Engineer: The target is a bacterial response regulator, possibly just one domain of it: MSDIKIMLIDDDEEGPIRVLSERLEIRDFRKNTAFDSEQVIKMIRDQEPDIMILDLKISGIDGMEVLRRVRMNYPDIRVIIQTAHGNDMDEAEARQLGVFDYLKKPVDVELLAERIRAAARSIRQKDLMAASAFAEAGEHETARTMMKG

The starting design is a 75-residue minibinder: MFMTLEEELEEVIADLRAADNLIGRFRAQWMRALAENGGGEDSPEVRAARRAYLRALRIYRSIYREERQLRRALQ

Predicted complex (target, then binder):
């Protein structure tokens, strides 16, 4: 968790994120008061989060549009939807877009913490798999060069 | 559905071993690149190998911090 960057897009001032920050020892999360979808996308580009917790129903923000753009342009970001007012169509689209999870408020703090840890595990496994493949490729190149020599 | 914190710790410990193995493998590649380039640390091949080694170190450190966090949670 310590190197994982989490961005929270939610205007709940007293939500569970403070408890989660302490419980998960997250140091680099951004609670945000963005005023439109373009500001959210700019923040994603600038901050490069690994995990994004997104409420679809924030005033001034088209949450589903943000989600579509994030999934299209930043497929490695694990997105957890946390929303009070999701409808069946939005939920179906979010799941088809491949969000990590879709949670309806109120969300049990322990469930959200567990889902965040699961997202971090997914990132860790991808990093290890990629590094392992890269190490193996370098070792194969060395072996090929020695055989030519 | 839920992994227990103990199960998460076991997985993190296994991943630490994998990351440690990667550190050794990338260190070997970096040293080999240095030897093949006359010890020149500025060659593109050496710099790329060094970056791969440093990335493996960052992965290890990140997992190590997860282990410590899980151990504290289990106290």
């Amino acid at each position: 968790m310590s190197d994982i960057k989490i961005m929270l897009i939610d205007d709940d001032e007293e939500g569970p994120i403070r408890v989660l920050s302490e419980r998960l020892e997250i140091r680099d999360f951004r609670k945000n008061t963005a005023f439109d979808s373009e500001q959210v996308i700019k923040m994603i580009r600038d901050q490069e989060p690994d995990i994004m917790i997104l409420d679809l129903k924030i005033s001034g923000i088209d949450g589903m549009e943000v989600l579509r753009r994030v999934r299209m342009n930043y497929p490695d970001i694990r997105v957890i939807i946390q929303t009070a007012h999701g409808n069946d169509m939005d939920e179906a689209e979010a799941r088809q877009l491949g969000v990590f999870d879709y949670l309806k408020k109120p969300v049990d703090v322990e469930l959200l913490a567990e889902r965040i840890r699961a997202a971090a595990r997914s990132i860790r496994q991808k990093d290890l798999m990629a590094a392992s493949a890269f190490a193996e490729a370098g070792e194969h190149e060395t072996a090929r060069t020695m055989m030519k020599g | 559905m839920f992994m227990t914190l103990e199960e998460e710790l076991e997985e993190v410990i296994a991943d630490l071993r994998a990351a440690d193995n990667l550190i050794g493998r990338f260190r070997a590649q970096w040293m080999r690149a240095l030897a093949e380039n006359g010890g020149g640390e500025d060659s593109p091949e050496v710099r790329a190998a060094r970056r791969a080694y440093l990335r493996a170190l960052r992965i290890y450190r990140s997992i190590y911090r997860e282990e410590r966090q899980l151990r504290r949670a289990l106290q």

How does it sit?

Analyst: Two binder helices lie along the target's C-terminal helical stretch. The binder's Glu8, Glu11, Asp15 and Glu66 pair with a basic patch formed by the target's Arg117, Arg121 and Arg124. Further along, binder Leu22 and Phe26 cover a largely nonpolar surface around target Ala131, Phe134 and Ala135. All structures and outcomes here are computed predictions, untested by experiment.

Engineer: Each candidate alters the parent, the best binder so far. Quick check on Arg32→Pro with Arg65→Gln: gain, loss or wash?

Analyst: A predicted loss. Position 32 leaves the target's Thr142, and position 65 trades a salt bridge with target Asp3 for a hydrogen bond to Ser2. Proline may also disturb the first helix.

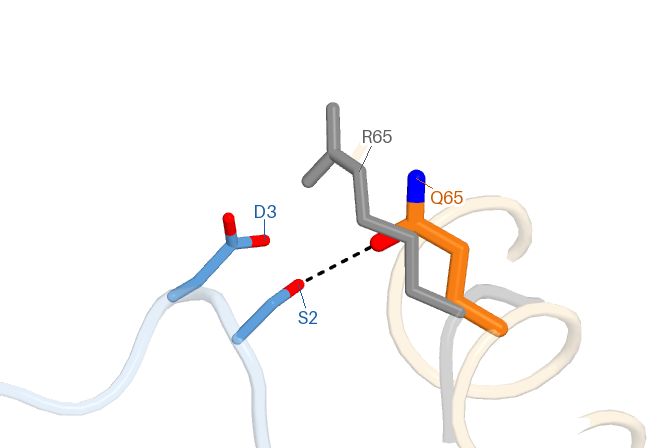
Arg65→Gln beside target Ser2 and Asp3, with the old side chain gray, the new one orange and target residues blue. Each close-up shows one of several predicted models, with close polar atoms joined by dashes; the discussion ignores those that don't recur across predictions.

Engineer: Is Asp15→Val with Arg72→Lys a downgrade?

Analyst: Yes, a large predicted one, with no reliable placement of the binder. Asp15 normally bonds to the target's Arg124 and Gln125, which valine's side chain cannot do. Lysine keeps the charge that pairs with target Glu25, so I suspect the valine more.

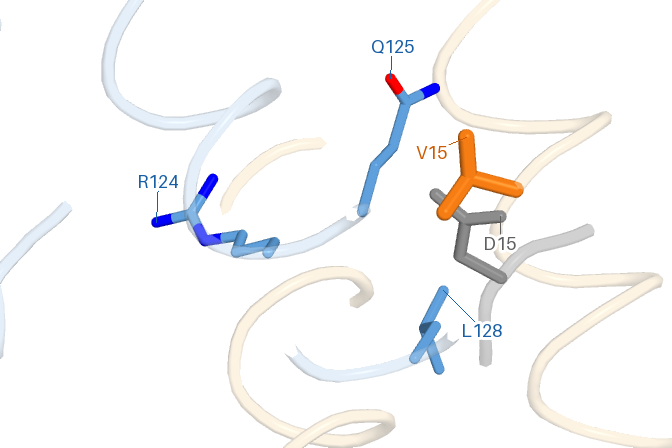
Asp15→Val with target Arg124, Gln125 and Leu128.

Engineer: Is the effect of Phe26→Met with Arg65→Phe on affinity positive, negative or null?

Analyst: Essentially null, as modelled. Methionine loses the target's Ala131 but still covers Phe134 and Ala135, so a flexible hydrophobe seems adequate. The salt bridge from position 65 disappears and looks dispensable.

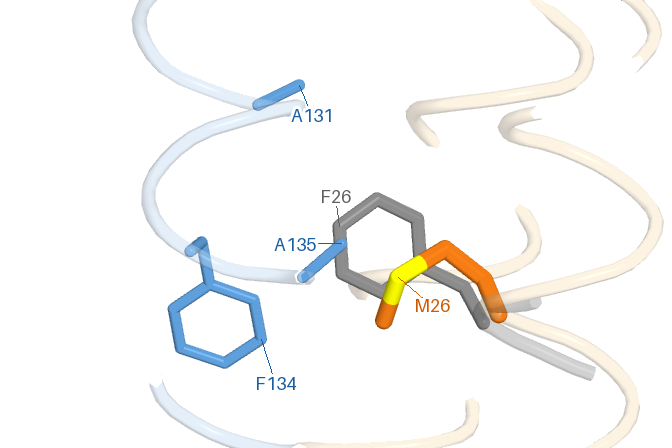
Phe26→Met with target Ala131, Phe134 and Ala135.

Engineer: Characterise the binding outcome of Glu8→His with Glu11→Asn.

Analyst: Severely impaired in the prediction, which leaves the binding position uncertain. The parent's glutamates form salt bridges across the target's Arg117, Arg121 and Arg124. Removing both charges probably undoes that pairing.

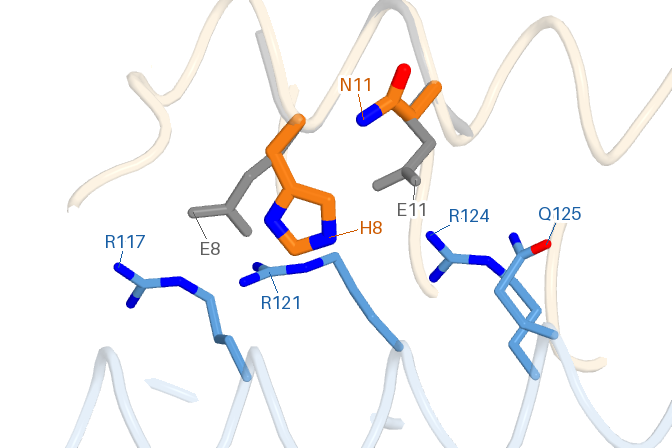
Glu8→His and Glu11→Asn laid onto the parent's pose, with target Arg117, Arg121, Arg124 and Gln125.

Engineer: Choose a label for Phe26→Gln with Gln29→Ser: beneficial, detrimental or neutral.

Analyst: Detrimental, by prediction. Of the target residues under Phe26, glutamine keeps only Ala135. Serine loses Gln29's hydrogen bond to the Ala135 backbone and its contact with Gly138. Thinner coverage of this surface is a plausible cause.

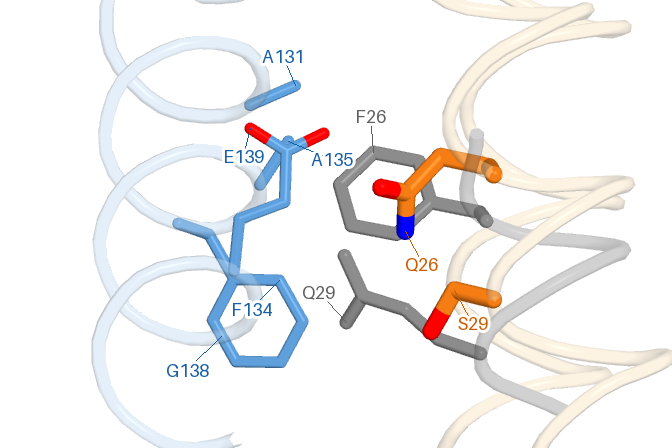
Phe26→Gln and Gln29→Ser with target Ala131, Phe134, Ala135, Gly138 and Glu139.

Engineer: Could Gln29→Ile with Gln69→Tyr cost the binder some grip?

Analyst: No, the predicted grip stays about the same. Isoleucine rests against the target's Ala135, Gly138 and Glu139, perhaps compensating for the lost hydrogen bond. Tyrosine leaves target Glu25 and only grazes Arg23 and Arg117.

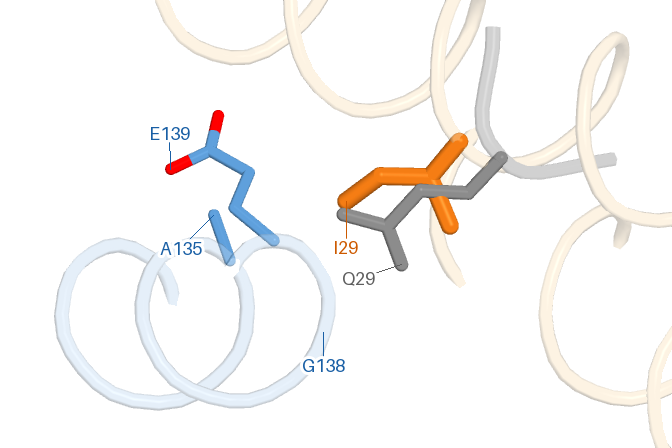
Gln29→Ile with target Ala135, Gly138 and Glu139.

Engineer: Asp15→Trp with Arg65→Thr: gain, loss or wash?

Analyst: A heavy predicted loss, without a dependable docked structure. Since position 65 can give up its salt bridge, suspicion falls on tryptophan, which may crowd the target's Arg124, Gln125 and Leu128.

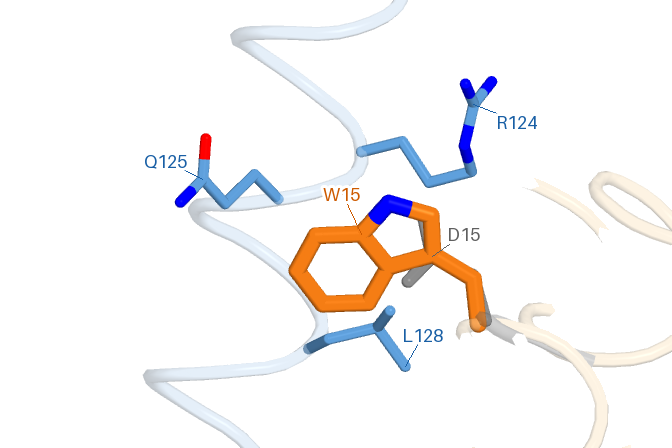
Asp15→Trp with target Arg124, Gln125 and Leu128.

Engineer: Should Phe26→Glu with Glu66→Tyr count as a downgrade?

Analyst: Yes, a steep predicted one, and the binder's placement is unresolved. One substitution brings charge to a nonpolar patch, and the other removes a salt-bridge partner of the target's Arg124. Either could be responsible.

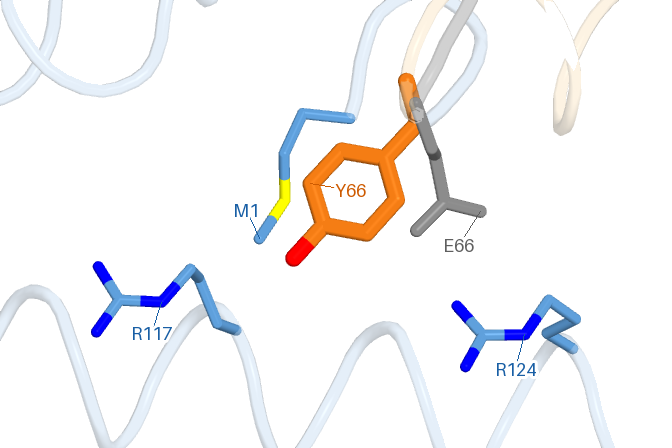
Glu66→Tyr laid onto the parent's pose, with target Met1, Arg117 and Arg124.

Engineer: Met3→Gln with Gln69→Tyr: positive, negative or null for affinity?

Analyst: Roughly null in the prediction. Methionine's packing against the target's Arg121 becomes a hydrogen bond, and the binder backbone there bonds to Glu114. Tyrosine moves from target Glu25 to Arg117. Both positions seem accommodating.

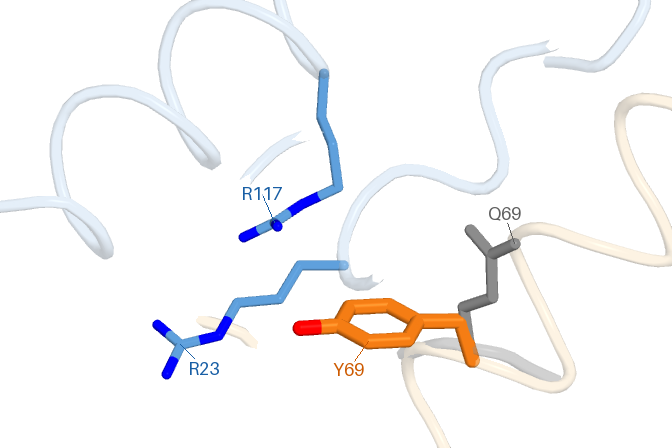
Gln69→Tyr near target Arg23 and Arg117, with the parent laid onto the new pose.

Engineer: How would you characterise Phe2→Met with Phe26→Tyr?

Analyst: Predicted binding is greatly impaired. Methionine keeps the contacts with target Leu111 and Glu114. Tyrosine adds hydrogen bonds to the backbone of target Ala131 and Ala135, while binder Ala52 loses touch with Phe134. Burying a hydroxyl may be costly, but the contacts hardly explain so large a drop.

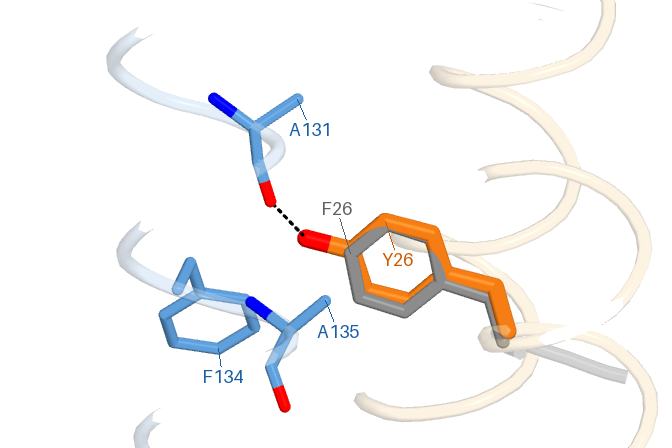
Phe26→Tyr with target Ala131, Phe134 and Ala135.

Engineer: Which label fits Arg25→Leu with Arg32→Leu: beneficial, detrimental or neutral?

Analyst: Strongly detrimental, as computed. The leucines still reach the target's Glu139 and Thr142, but the salt bridge from 25 to Glu139 is gone. This acidic end of the target probably prefers positive partners.

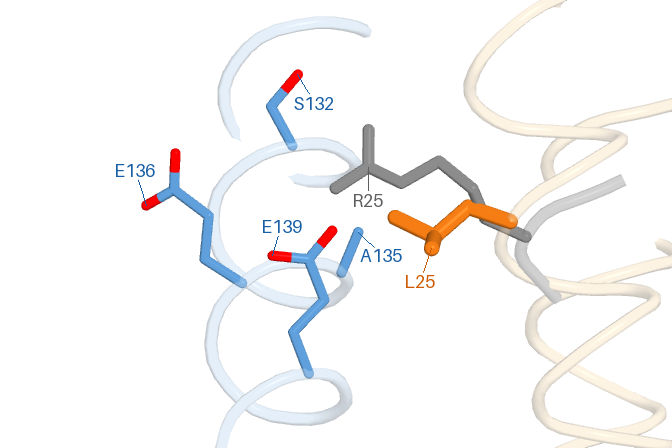
Arg25→Leu with target Ser132, Ala135, Glu136 and Glu139.

Engineer: Might Asp15→Asn with Arg32→Lys loosen the grip?

Analyst: Yes, the predicted grip loosens sharply, and no trustworthy arrangement emerges. Asparagine lacks the charge that pairs with target Arg124, and lysine may fit Thr142 differently. Both changes are conservative, and the cause is unclear.

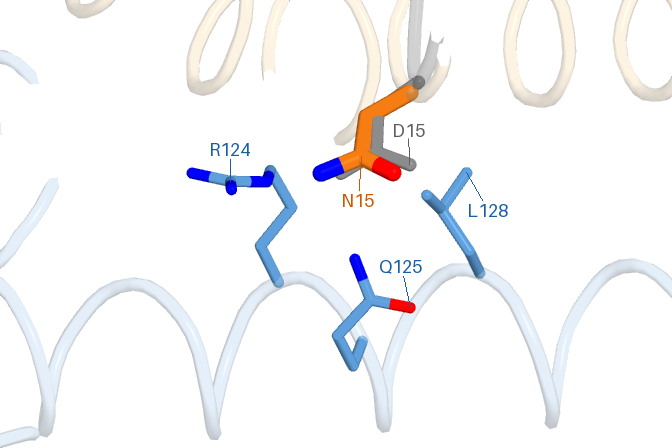
Asp15→Asn laid onto the parent's pose, with target Arg124, Gln125 and Leu128.

Engineer: Gain, loss or wash for Ile59→Asn with Glu66→Tyr?

Analyst: A major predicted loss, with the docking in doubt. Ile59 brushes the target's Asp127, Leu128 and Ala131, a mostly nonpolar spot that may not suit asparagine. Tyr66 again removes a partner for Arg124, making it a recurring suspect.

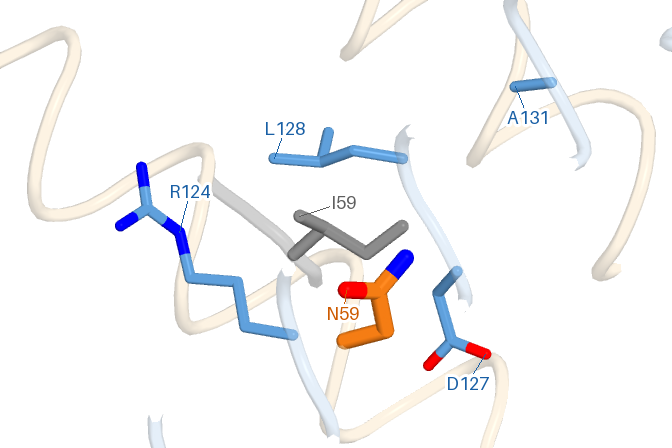
Ile59→Asn with target Arg124, Asp127, Leu128 and Ala131.

Engineer: Is Asp15→Gln with Arg72→Glu a step down?

Analyst: No, essentially a lateral move in the prediction. The salt bridges to target Arg124 and Glu25 go, but glutamine keeps the Gln125 and Leu128 contacts and hydrogen-bonds to the Arg121 backbone. Charge at 15 therefore seems optional, and glutamine's reach may let it compensate where asparagine cannot.

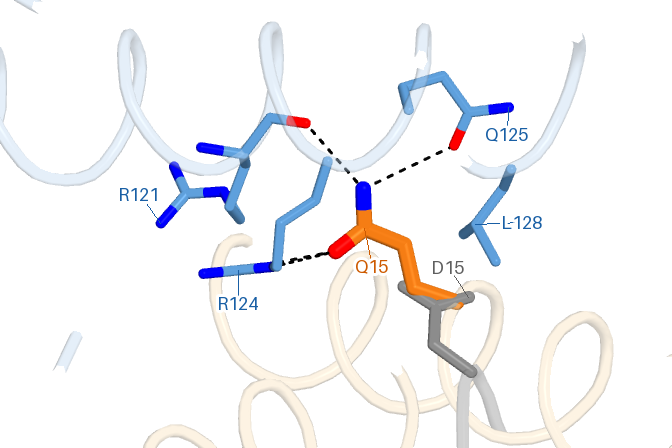
Asp15→Gln with target Arg121, Arg124, Gln125 and Leu128.

Engineer: Is the effect of Ile59→Leu with Ala73→Leu positive, negative or null?

Analyst: Positive for predicted affinity, so this candidate becomes the parent. Leu59 settles against the target's Asp127 and Leu128, which isoleucine only skims. Leu73 comes lightly against Arg23 and Arg117, where alanine has no lasting contact. Fuller packing probably helps, though the shares are unknown.

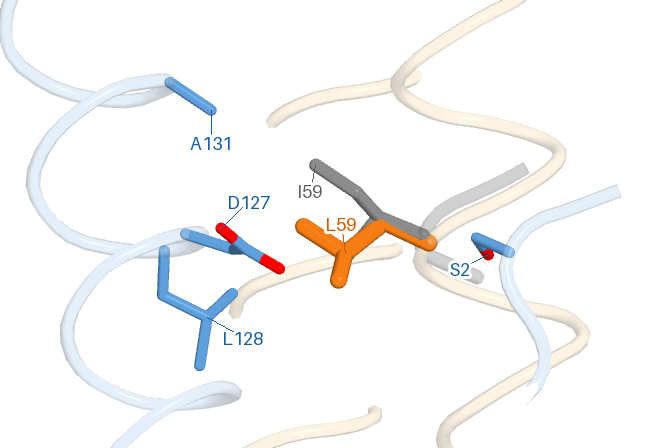
Ile59→Leu with target Ser2, Asp127, Leu128 and Ala131.

Engineer: Characterise Leu5→Gln with Gln29→Pro on that parent.

Analyst: Much weaker predicted binding. Position 5 just grazes the target's Arg117 either way. Proline loses the contacts with Ala135 and Gly138 and probably distorts the helix, making it the likelier cause.

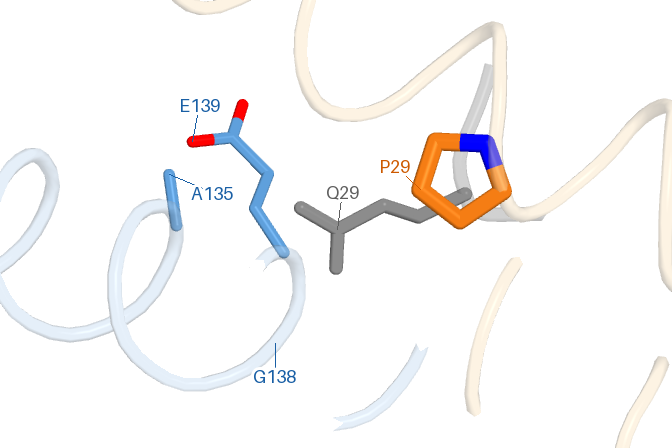
Gln29→Pro with target Ala135, Gly138 and Glu139.

Engineer: Beneficial, detrimental or neutral for Glu10→Ala with Gln69→Leu?

Analyst: Beneficial in the prediction, and both are kept. The parent's Gln69 touches target Leu24 and hydrogen-bonds to its backbone, whereas leucine nestles among Met1, Leu24 and Glu25. That wider packing may help. Position 10 makes no stable target contact either way, but alanine could favor the helix.

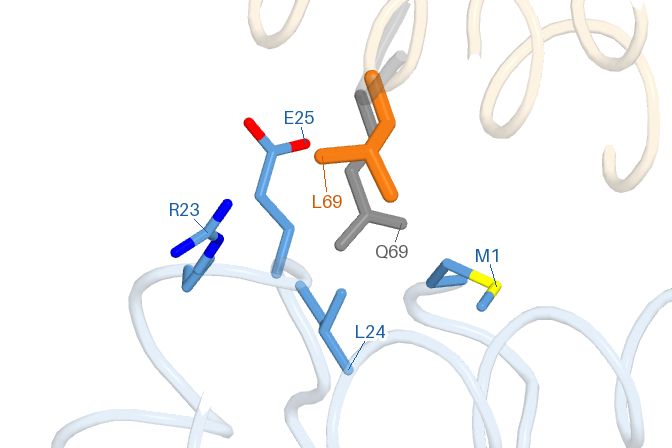
Gln69→Leu with target Met1, Arg23, Leu24 and Glu25.

Engineer: Which design comes out best overall?

Analyst: That last candidate, carrying Glu10→Ala, Ile59→Leu, Gln69→Leu and Ala73→Leu. Its interface is confidently modelled, and it is predicted to bind far better than the start.

Its sequence is: MFMTLEEELAEVIADLRAADNLIGRFRAQWMRALAENGGGEDSPEVRAARRAYLRALRLYRSIYREERLLRRLLQ

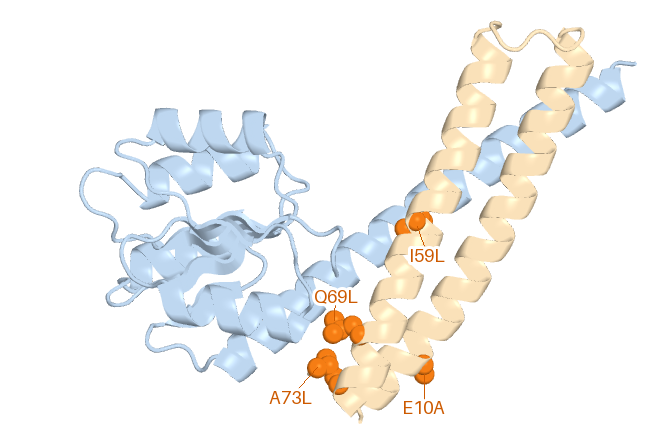
The final complex, with the target pale blue, the binder pale orange and side chains that differ from the start as orange spheres.

Engineer: What does this target want from a binder?

Analyst: The predictions favor acidic side chains at binder positions 8, 11 and 66, facing the target's arginines, and aspartate or glutamine at 15. They favor phenylalanine or methionine at 26, glutamine or isoleucine at 29, and keeping Phe2, Arg25 and Arg32. Leucines at 59, 69 and 73 accompany the gains, while the salt bridges from 65 and 72 appear expendable.

They argue against proline in the first helix, polar groups at 26 or 59, valine, tryptophan or asparagine at 15, and tyrosine at 66. Because the substitutions come in pairs, each single-position preference remains an inference.